# Shaping a minibinder against a DUF2691 protein

The site considered here, on a DUF2691 domain-containing protein from Bacillaceae, mixes many acidic side chains with aromatic and aliphatic ones across strands and loops. Covering nonpolar surface is usually favorable, but stripping water from a neighboring charge is costly, and a binder must balance the two.

Target sequence: MNKIGIYLEVPEDNYNLNIESILELFLKIENYNWRITENDVLAKINDDWETYRFLSGEKFGNGSNLKKELQEIDYYPIFLNLEAYQPEITILEIKNTPIYNISEFLNSKCSLKVVIIDCYEIAIFVKNIKDFPSIQQEILSQGYENFRFIDKSANWRFS

Starting minibinder, 72 residues: MTAKEYREKIASLEVKLAALLVEINAYRAEHGRDAKYSQYHRGLRRDIMQTKLKIKDSKAKLVKQIAREARQ

A model of the two together, with the target as the first chain:
């Protein structure tokens, strides 16, 4: 199986991004520890749109806290990169894991990487895509556009 | 804030948005597809999105304020 991820776009005329619902197609967010390598978001704070960073700007955090923020906050990411790691993988090991391209992702212990670029482009890379037709159907049913699979041969940069 | 004040705020934000769009389009013309990865472009994109969101919110508040003033 050469497919390692998906690409999709959020419609500009009906911005409907729900990061939690997309990620939960692949994993239970709360079961992982997370690294954030890009954290550049707008959120509605005190009835106004302001610069915001998930997990209070920390680079590492648990999935329960991340899931709670994804559920509770009105957000518009400018750039956001999220990486999921099994709980037994230490922060030191994660810090020593550079992931700037597909080859590095595939060789890493990262279970899943999300890349959000320029508010509306979303790529998700995952080691074990289980049910391609079901995933495609669900993404399209949520109103996302320009869906395509990403394969190992793609030339993708994560930063 | 009065309905008039919301209208003035929206007009000011729309002027700001227009200027930001001119600036980002000039940058994109100069730098091509790689523009979106620069910190300068990211800052402009953030300002554009923030301004759009503030316009949307201010328009919603204006509608409510017009109704409130009509009841007085």
């Amino acid at each position: 199986m050469n497919k390692i991820g998906i690409y999709l776009e959020v419609p500009e005329d009906n911005y409907n991004l729900n990061i939690e619902s997309i990620l939960e197609l692949f994993l239970k967010i709360e079961n992982y520890n997370w690294r954030i390598t890009e954290n550049d978001v707008l959120a509605k704070i005190n009835d106004d749109w302001e610069t915001y960073r998930f997990l209070s700007g920390e680079k590492f955090g648990n999935g329960s806290n991340l899931k709670k923020e994804l559920q509770e906050i009105d957000y518009y990411p400018i750039f956001l990169n999220l990486e999921a790691y099994q709980p037994e993988i230490t922060i030191l090991e994660i810090k020593n894991t550079p992931i700037y391209n597909i080859s590095e992702f595939l060789n890493s212990k990262c279970s899943l990487k999300v890349v959000i670029i320029d508010c509306y482009e979303i790529a998700i890379f995952v080691k074990n895509i289980k049910d391609f037709p079901s995933i495609q159907q669900e993404i399209l049913s949520q109103g996302y556009e320009n869906f395509r699979f990403i394969d190992k041969s793609a030339n993708w940069r994560f930063s | 804030m009065t309905a008039k004040e919301y209208r003035e705020k929206i007009a000011s934000l729309e002027v700001k948005l227009a200027a930001l769009l001119v600036e980002i389009n000039a940058y994109r013309a100069e730098h091509g597809r790689d523009a979106k990865y620069s910190q300068y472009h990211r800052g402009l994109r953030r300002d554009i999105m923030q301004t759009k969101l503030k316009i949307k919110d201010s328009k919603a508040k204006l509608v409510k304020q017009i109704a409130r003033e009509a009841r007085q």

All structures and binding outcomes below are computed predictions, and none comes from an experiment. Each mutant is built from, and compared with, the best design so far, called the parent sequence. Replacements are always in the binder.

## Mutant 1

Met49→Lys and Ala60→Glu, both in helix 2, come out behind in the prediction and are dropped. Met49 rests against target Tyr76 in the parent sequence, while Ala60 has no lasting partner. The mutant cannot be placed reliably on the target. A charge at a nonpolar contact is a plausible cause, though the glutamate may contribute.

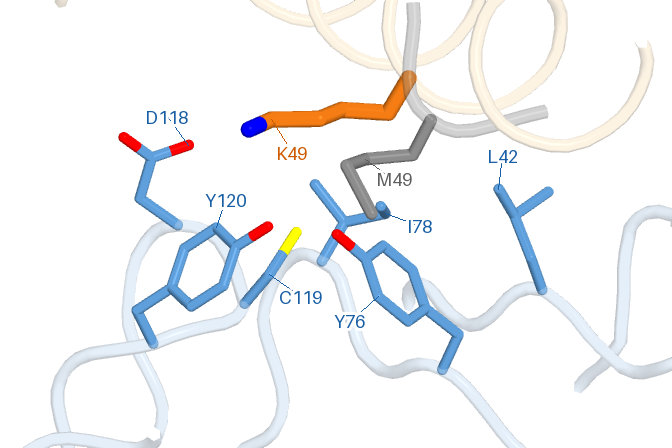
Met49→Lys, with the old side chain in gray, the new one in orange and target residues, including Leu42, Tyr76 and Ile78, in blue. Only one of the repeated predictions is pictured each time, with dashes for its possible hydrogen bonds; the text follows the consensus of the predictions, so the two can differ.

## Mutant 2

Lys54→Tyr and Lys56→Arg, in helix 2, are favored by the calculation, and both enter the parent sequence. Lys54 only grazes target Asp48 and Trp49. Tyrosine lies against both, hydrogen bonding to Asp48 and the Trp49 backbone. Arg56 brushes target Trp49, where Lys56 had no steady partner, and in the binder's loop Lys36 and Tyr37 gain contacts with target Ile117 and Arg157, respectively. Tyrosine's combination of ring and hydroxyl suggests an explanation, but neither replacement is tested alone.

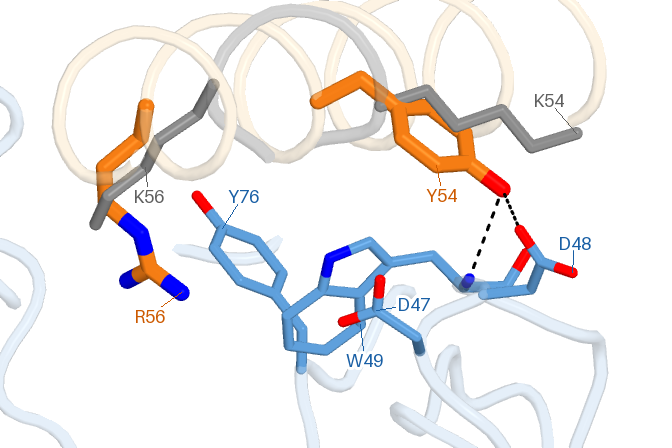
Lys54→Tyr and Lys56→Arg with target Asp47, Asp48, Trp49 and Tyr76.

## Mutant 3

Arg28→Asp in helix 1, with Arg45→Leu and Lys52→Arg in helix 2, falls far behind in the prediction. In the parent sequence, which is retained, Arg45 forms a salt bridge with target Asp118, Arg28 lightly touches the same aspartate, and Lys52 pairs with target Glu12. No dependable binding position emerges for the mutant. Asp118 may suffer from losing a polar partner while gaining an acidic neighbor.

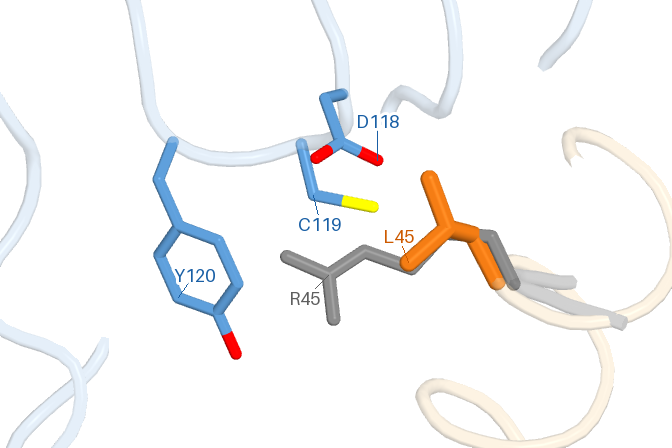
Arg45→Leu, overlaid on the earlier design's pose, with target Asp118, Cys119 and Tyr120.

## Mutant 4

The helix 2 replacements Arg42→Asp, Arg45→Lys and Gln50→His are strongly disfavored by the calculation and set aside. Arg42 normally pairs with target Glu38 and Asp40 and leans on Phe79, so an aspartate here would probably be repelled. The links from Arg45 to target Asp118 and from Gln50 to the target's Trp49 backbone are also at stake, but the mutant's placement is too uncertain to show their fate.

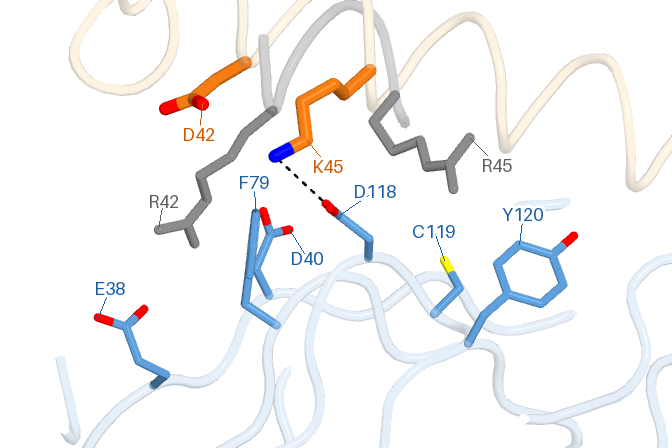
Arg45→Lys and Arg42→Asp with target residues including Glu38, Asp40, Phe79 and Asp118.

## Mutant 5

With Arg28→Lys in helix 1 and Arg42→Leu and Arg46→Ser in helix 2, the mutant comes out far behind in the prediction. In the parent sequence, Arg46 joins Arg42 in pairing with target Asp40 and lies across target Leu42 and Ile78. Arginine offers both a charged tip and a hydrocarbon stem. Neither leucine nor serine supplies that combination, which may be why no convincing complex results.

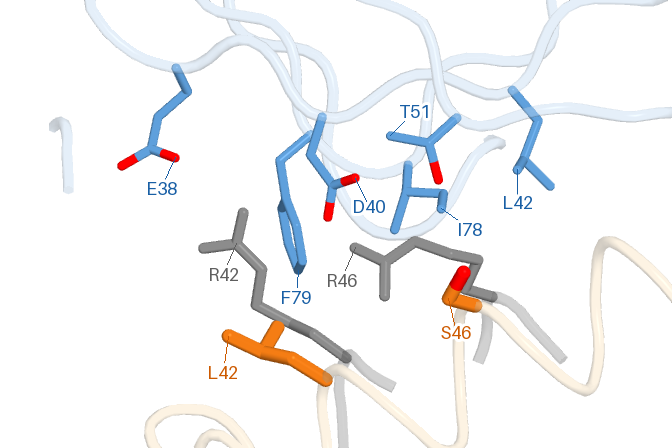
Arg42→Leu and Arg46→Ser with target residues including Glu38, Asp40, Leu42 and Ile78.

## Mutant 6

Tyr37→Arg in the loop and Lys61→Arg in helix 2 are heavily disfavored in the calculation, so the parent sequence stands. Position 61 keeps its salt bridge to target Asp47. Position 37, however, trades ring contacts with target Phe79 and Arg157 for a positive charge close to Arg157, making repulsion a likely cost. Binder Lys36 also loses hold of target Ile117 and Glu121, and Arg45 leaves target Cys119.

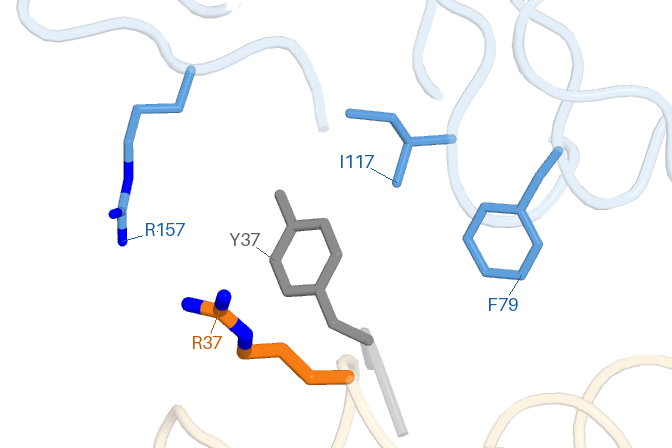
Tyr37→Arg with target Phe79, Ile117 and Arg157.

## Mutant 7

Combining Tyr37→Asp in the loop with Arg46→Met in helix 2 leaves the mutant far behind in the prediction. Its bound arrangement is unresolved. Aspartate could in principle attract target Arg157, but it has no ring to set against target Phe79. Methionine keeps some of Arg46's nonpolar bulk but cannot form its salt bridge with target Asp40. Either loss could matter.

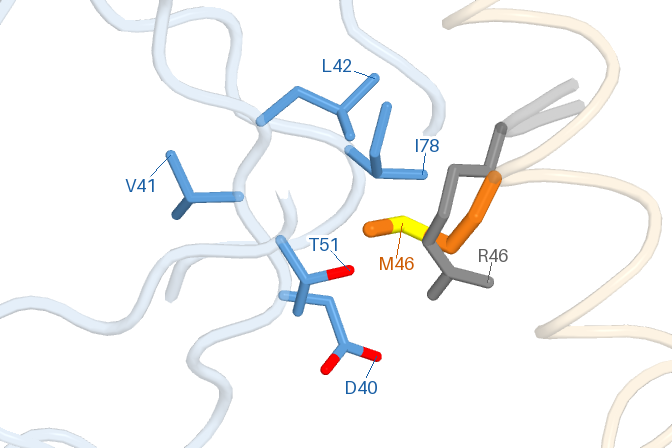
Arg46→Met with target Asp40, Val41, Leu42, Thr51 and Ile78.

## Mutant 8

His41→Gly and Gln50→Asn, in helix 2, are disfavored by the calculation and not kept. Asn50 preserves the hydrogen bond to the target's Trp49 backbone, and Gly41 gives up only a faint contact with target Asp118. Tyr54 stops packing against target Asp48, while Asp34 and Arg46 gain polar links to target Arg157 and Thr51. These mixed changes do not explain the result, though glycine's flexibility may destabilize the helix.

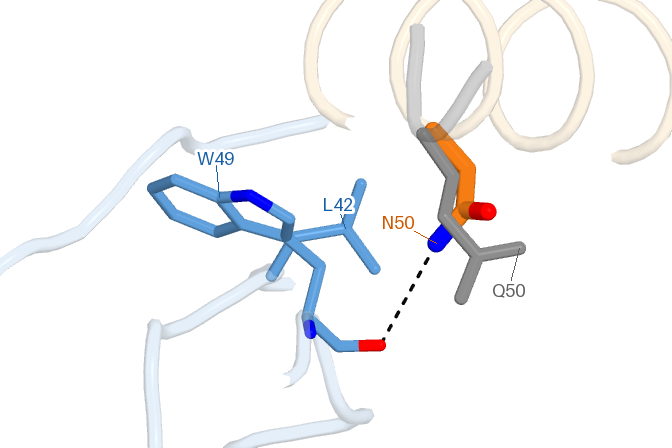
Gln50→Asn with target Leu42 and Trp49.

## Mutant 9

Lys52→Met and Asp57→Thr, in helix 2, come out ahead in the prediction and give a new parent sequence. Position 52 exchanges a salt bridge with target Glu12 for a glancing contact with target Tyr120. Position 57 loses its salt bridge to target Lys44 and its hydrogen bond to Trp49, resting against that ring instead. Elsewhere, binder Asp34, Tyr37 and Arg46 pick up contacts with target Arg157, Ser159 and Thr51, respectively. These gains may offset the local losses, but the pair's success does not show that each replacement helps.

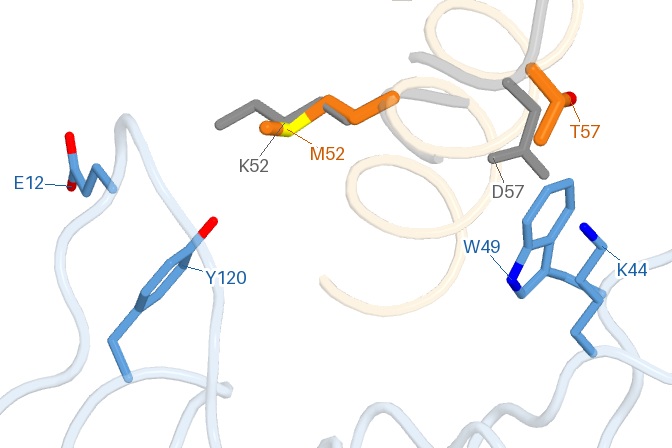
Asp57→Thr and Lys52→Met with target Glu12, Lys44, Trp49 and Tyr120.

## Mutant 10

Tyr40→Lys and Arg45→Ser, in helix 2, put this mutant far behind in the prediction, and the parent sequence is unchanged. Position 40 has no stable target partner either way. Serine hydrogen bonds to target Asp118, but lacks arginine's salt bridge and its packing against target Ile78, Asp118 and Cys119. Although Gln50 gains contact with target Leu42, binder Lys36, Tyr37 and Arg42 lose contacts with target Asp118, Phe79 and Asp40, respectively. In this sequence context, the interface seems to loosen broadly.

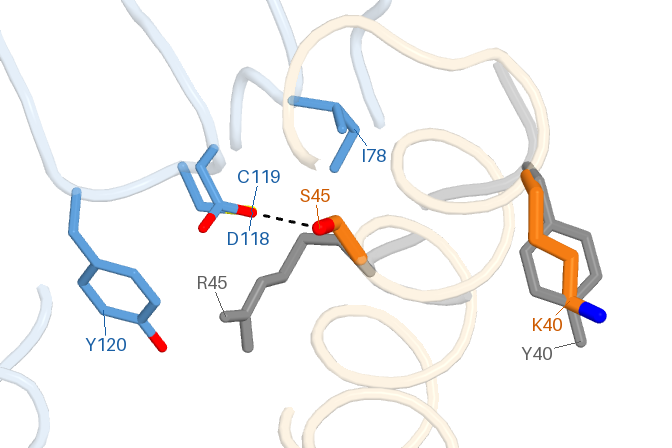
Arg45→Ser and Tyr40→Lys with target Ile78, Asp118, Cys119 and Tyr120.

## Mutant 11

The mutant carrying Tyr37→Phe in the loop and Tyr54→Arg in helix 2 is disfavored by the calculation. Phe37 keeps the same packing partners as tyrosine. Arg54 forms a salt bridge with target Asp48 and a hydrogen bond to the Trp49 backbone, but loses the ring's packing on both residues. Binder Thr57 also shifts from packing to hydrogen bonding with Trp49. The added polar contacts may not repay the lost packing, although a role for the Tyr37 hydroxyl cannot be excluded.

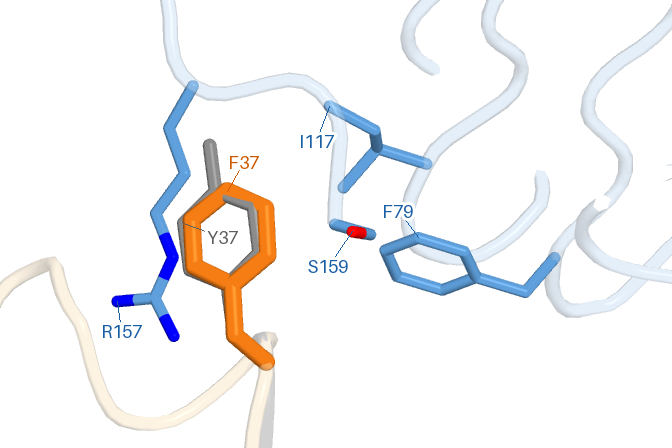
Tyr37→Phe with target Phe79, Ile117, Arg157 and Ser159.

## Mutant 12

Arg45→Asn and Tyr54→Arg, both in helix 2, finish far behind the parent sequence in the prediction. They remove the charge facing target Asp118 and the ring covering target Asp48 and Trp49. Disturbing separate parts of the interface at once may explain why the mutant has no well-defined position on the target.

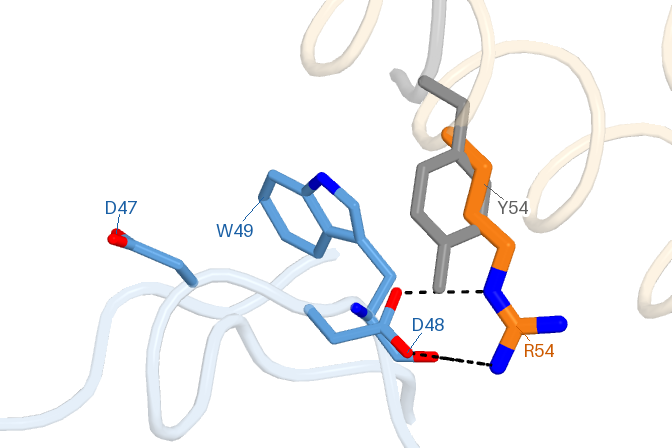
Tyr54→Arg with target Asp47, Asp48 and Trp49.

## Mutant 13

Tyr54→Asn with Thr57→Leu, in helix 2, is strongly disfavored by the calculation and discarded. Asn54 still touches target Asp48 and Trp49 and bonds to the Trp49 backbone, but the hydrogen bond to Asp48 is gone. Position 57 leaves Trp49 for target Lys44 and Asp47, charges that leucine cannot satisfy. Some contacts appear elsewhere, including binder Lys9 with target Asp48, while Arg28 and Asp34 lose their salt bridges to target Asp118 and Arg157. Both the missing ring and the mismatched leucine are plausible costs.

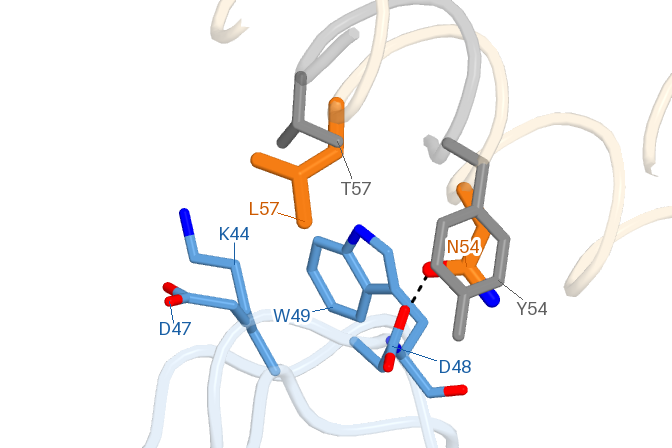
Tyr54→Asn and Thr57→Leu with target Lys44, Asp47, Asp48 and Trp49.

## Mutant 14

Tyr37→Gly in the loop, plus Arg45→Tyr and Leu53→Lys in helix 2, comes out far behind in the prediction. With no trustworthy model of the complex, only the old contacts offer clues. Glycine removes the ring lying on target Phe79, Ile117, Arg157 and Ser159. Tyrosine cannot form a salt bridge with target Asp118, and lysine brings charge to where Leu53 meets target Trp49 and Tyr76. Their effects cannot be separated.

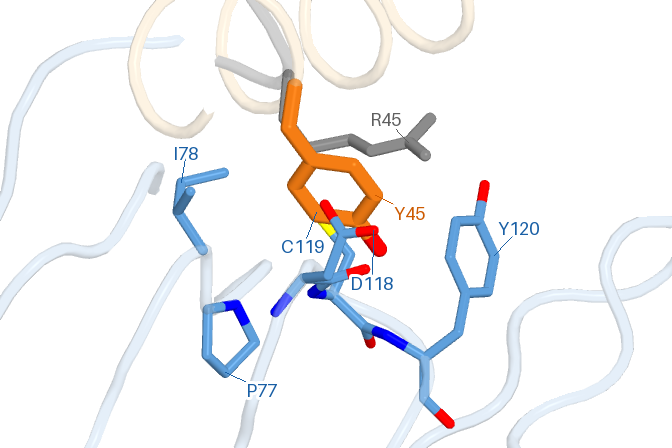
Arg45→Tyr, overlaid on the earlier design's pose, with target residues including Ile78, Asp118 and Cys119.

## Mutant 15

Arg42→Tyr and Arg46→Ile, in helix 2, are disfavored by a wide margin in the calculation. The mutant finds no reliable fit. Both new side chains offer nonpolar surface, and isoleucine removes a positive charge near target Arg53, but neither can replace the salt bridges to target Glu38 and Asp40. As in mutant 5, this patch appears to need positive charge.

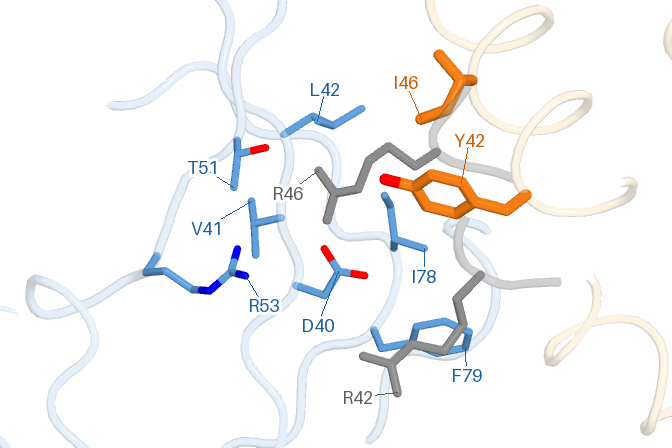
Arg46→Ile and Arg42→Tyr with target residues including Asp40, Leu42, Arg53, Ile78 and Phe79.

## Mutant 16

Tyr40→Lys, Arg45→Ser and Thr57→Asp, all in helix 2, come out ahead in the prediction and join the parent sequence. Lys40 has no steady partner, and Ser45 again replaces arginine's salt bridge and packing with a hydrogen bond to target Asp118. Asp57 exchanges threonine's packing on target Trp49 for a hydrogen bond to it and a salt bridge with target Lys44.

Only position 57 distinguishes this mutant from mutant 10, so aspartate accounts for the reversal in this background, probably through those polar contacts. Mutant 9 may therefore have advanced despite its threonine. Whether Lys40 or Ser45 helps individually remains unknown.

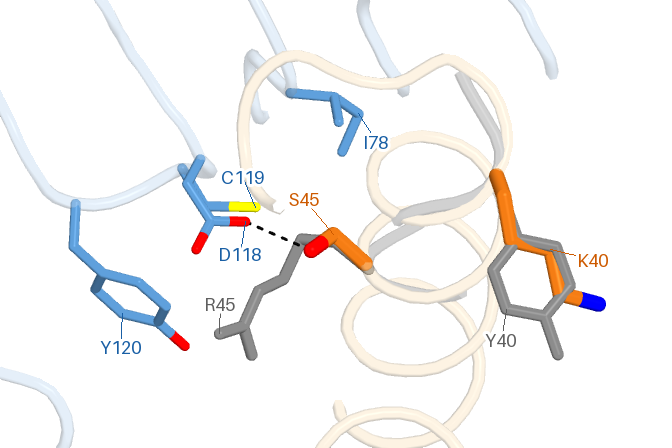
Arg45→Ser and Tyr40→Lys with target Ile78, Asp118, Cys119 and Tyr120.

## Mutant 17

Arg46→Ala and Gln50→Phe, in helix 2, are strongly disfavored by the calculation and not adopted. Phe50 spreads over target Leu42, Trp49, Glu50 and Thr51 but forfeits the hydrogen bond to the Trp49 backbone. Ala46 reaches only target Ile78, losing arginine's salt bridge with Asp40, its hydrogen bonds to Thr51 and the Val41 backbone, and much of its packing. The new aromatic surface apparently cannot compensate.

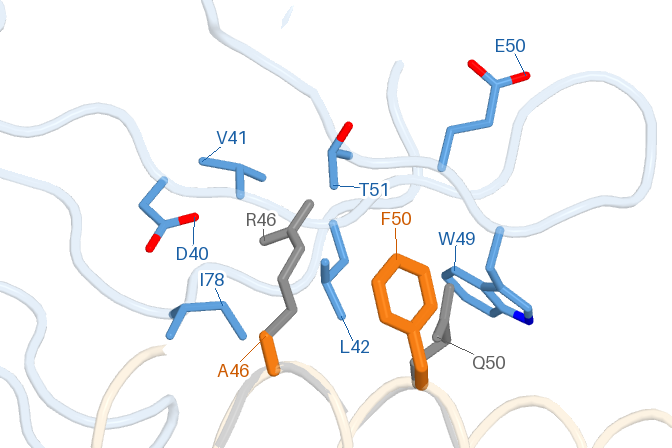
Arg46→Ala and Gln50→Phe with target residues including Asp40, Leu42, Trp49, Thr51 and Ile78.

## The resulting design

Mutant 16 is the best overall and comes out far ahead of the starting design in predicted binding. It carries Tyr40→Lys, Arg45→Ser, Lys52→Met, Lys54→Tyr and Lys56→Arg, with the original aspartate at position 57.

Final sequence: MTAKEYREKIASLEVKLAALLVEINAYRAEHGRDAKYSQKHRGLSRDIMQTMLYIRDSKAKLVKQIAREARQ

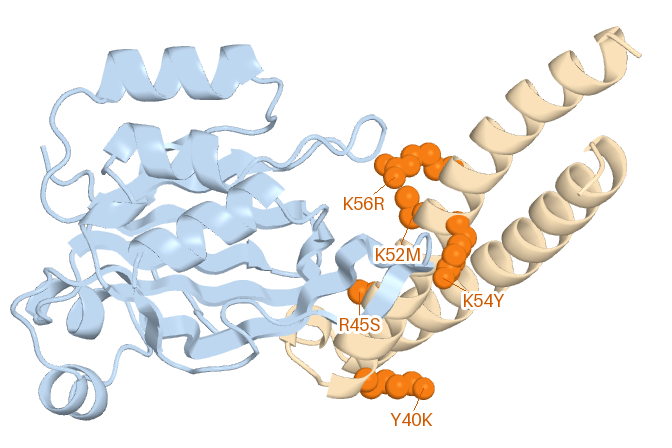
The whole final complex, with the target in pale blue, the binder in pale orange and side chains that differ from the start as orange spheres.

## What this target wants from a binder

The predictions favor a helix that matches charges locally. Binder Arg42 and Arg46 face target Glu38 and Asp40, while Asp57 and Lys61 pair with target Lys44 and Asp47. Target Asp118 takes a salt bridge from Arg28 and a hydrogen bond from position 45, where serine is accepted when Asp57 is present.

The favored design also covers the nonpolar patches. Binder Met49 sits among target Tyr76, Ile78 and their neighbors, and Leu53 meets target Trp49 and Tyr76. Tyrosines combine packing with hydrogen bonds, Tyr37 around target Phe79 and Arg157, and Tyr54 at target Asp48 and Trp49. Gln50 adds a hydrogen bond to the target backbone.

The calculations disfavor mutants that remove arginine at 42 or 46, put charge at 37, 49 or 53, give up the ring at 54, or place leucine at 57. Because these replacements all come with others, each warning is an inference, best supported where the pattern repeats, as it does at positions 42 and 46.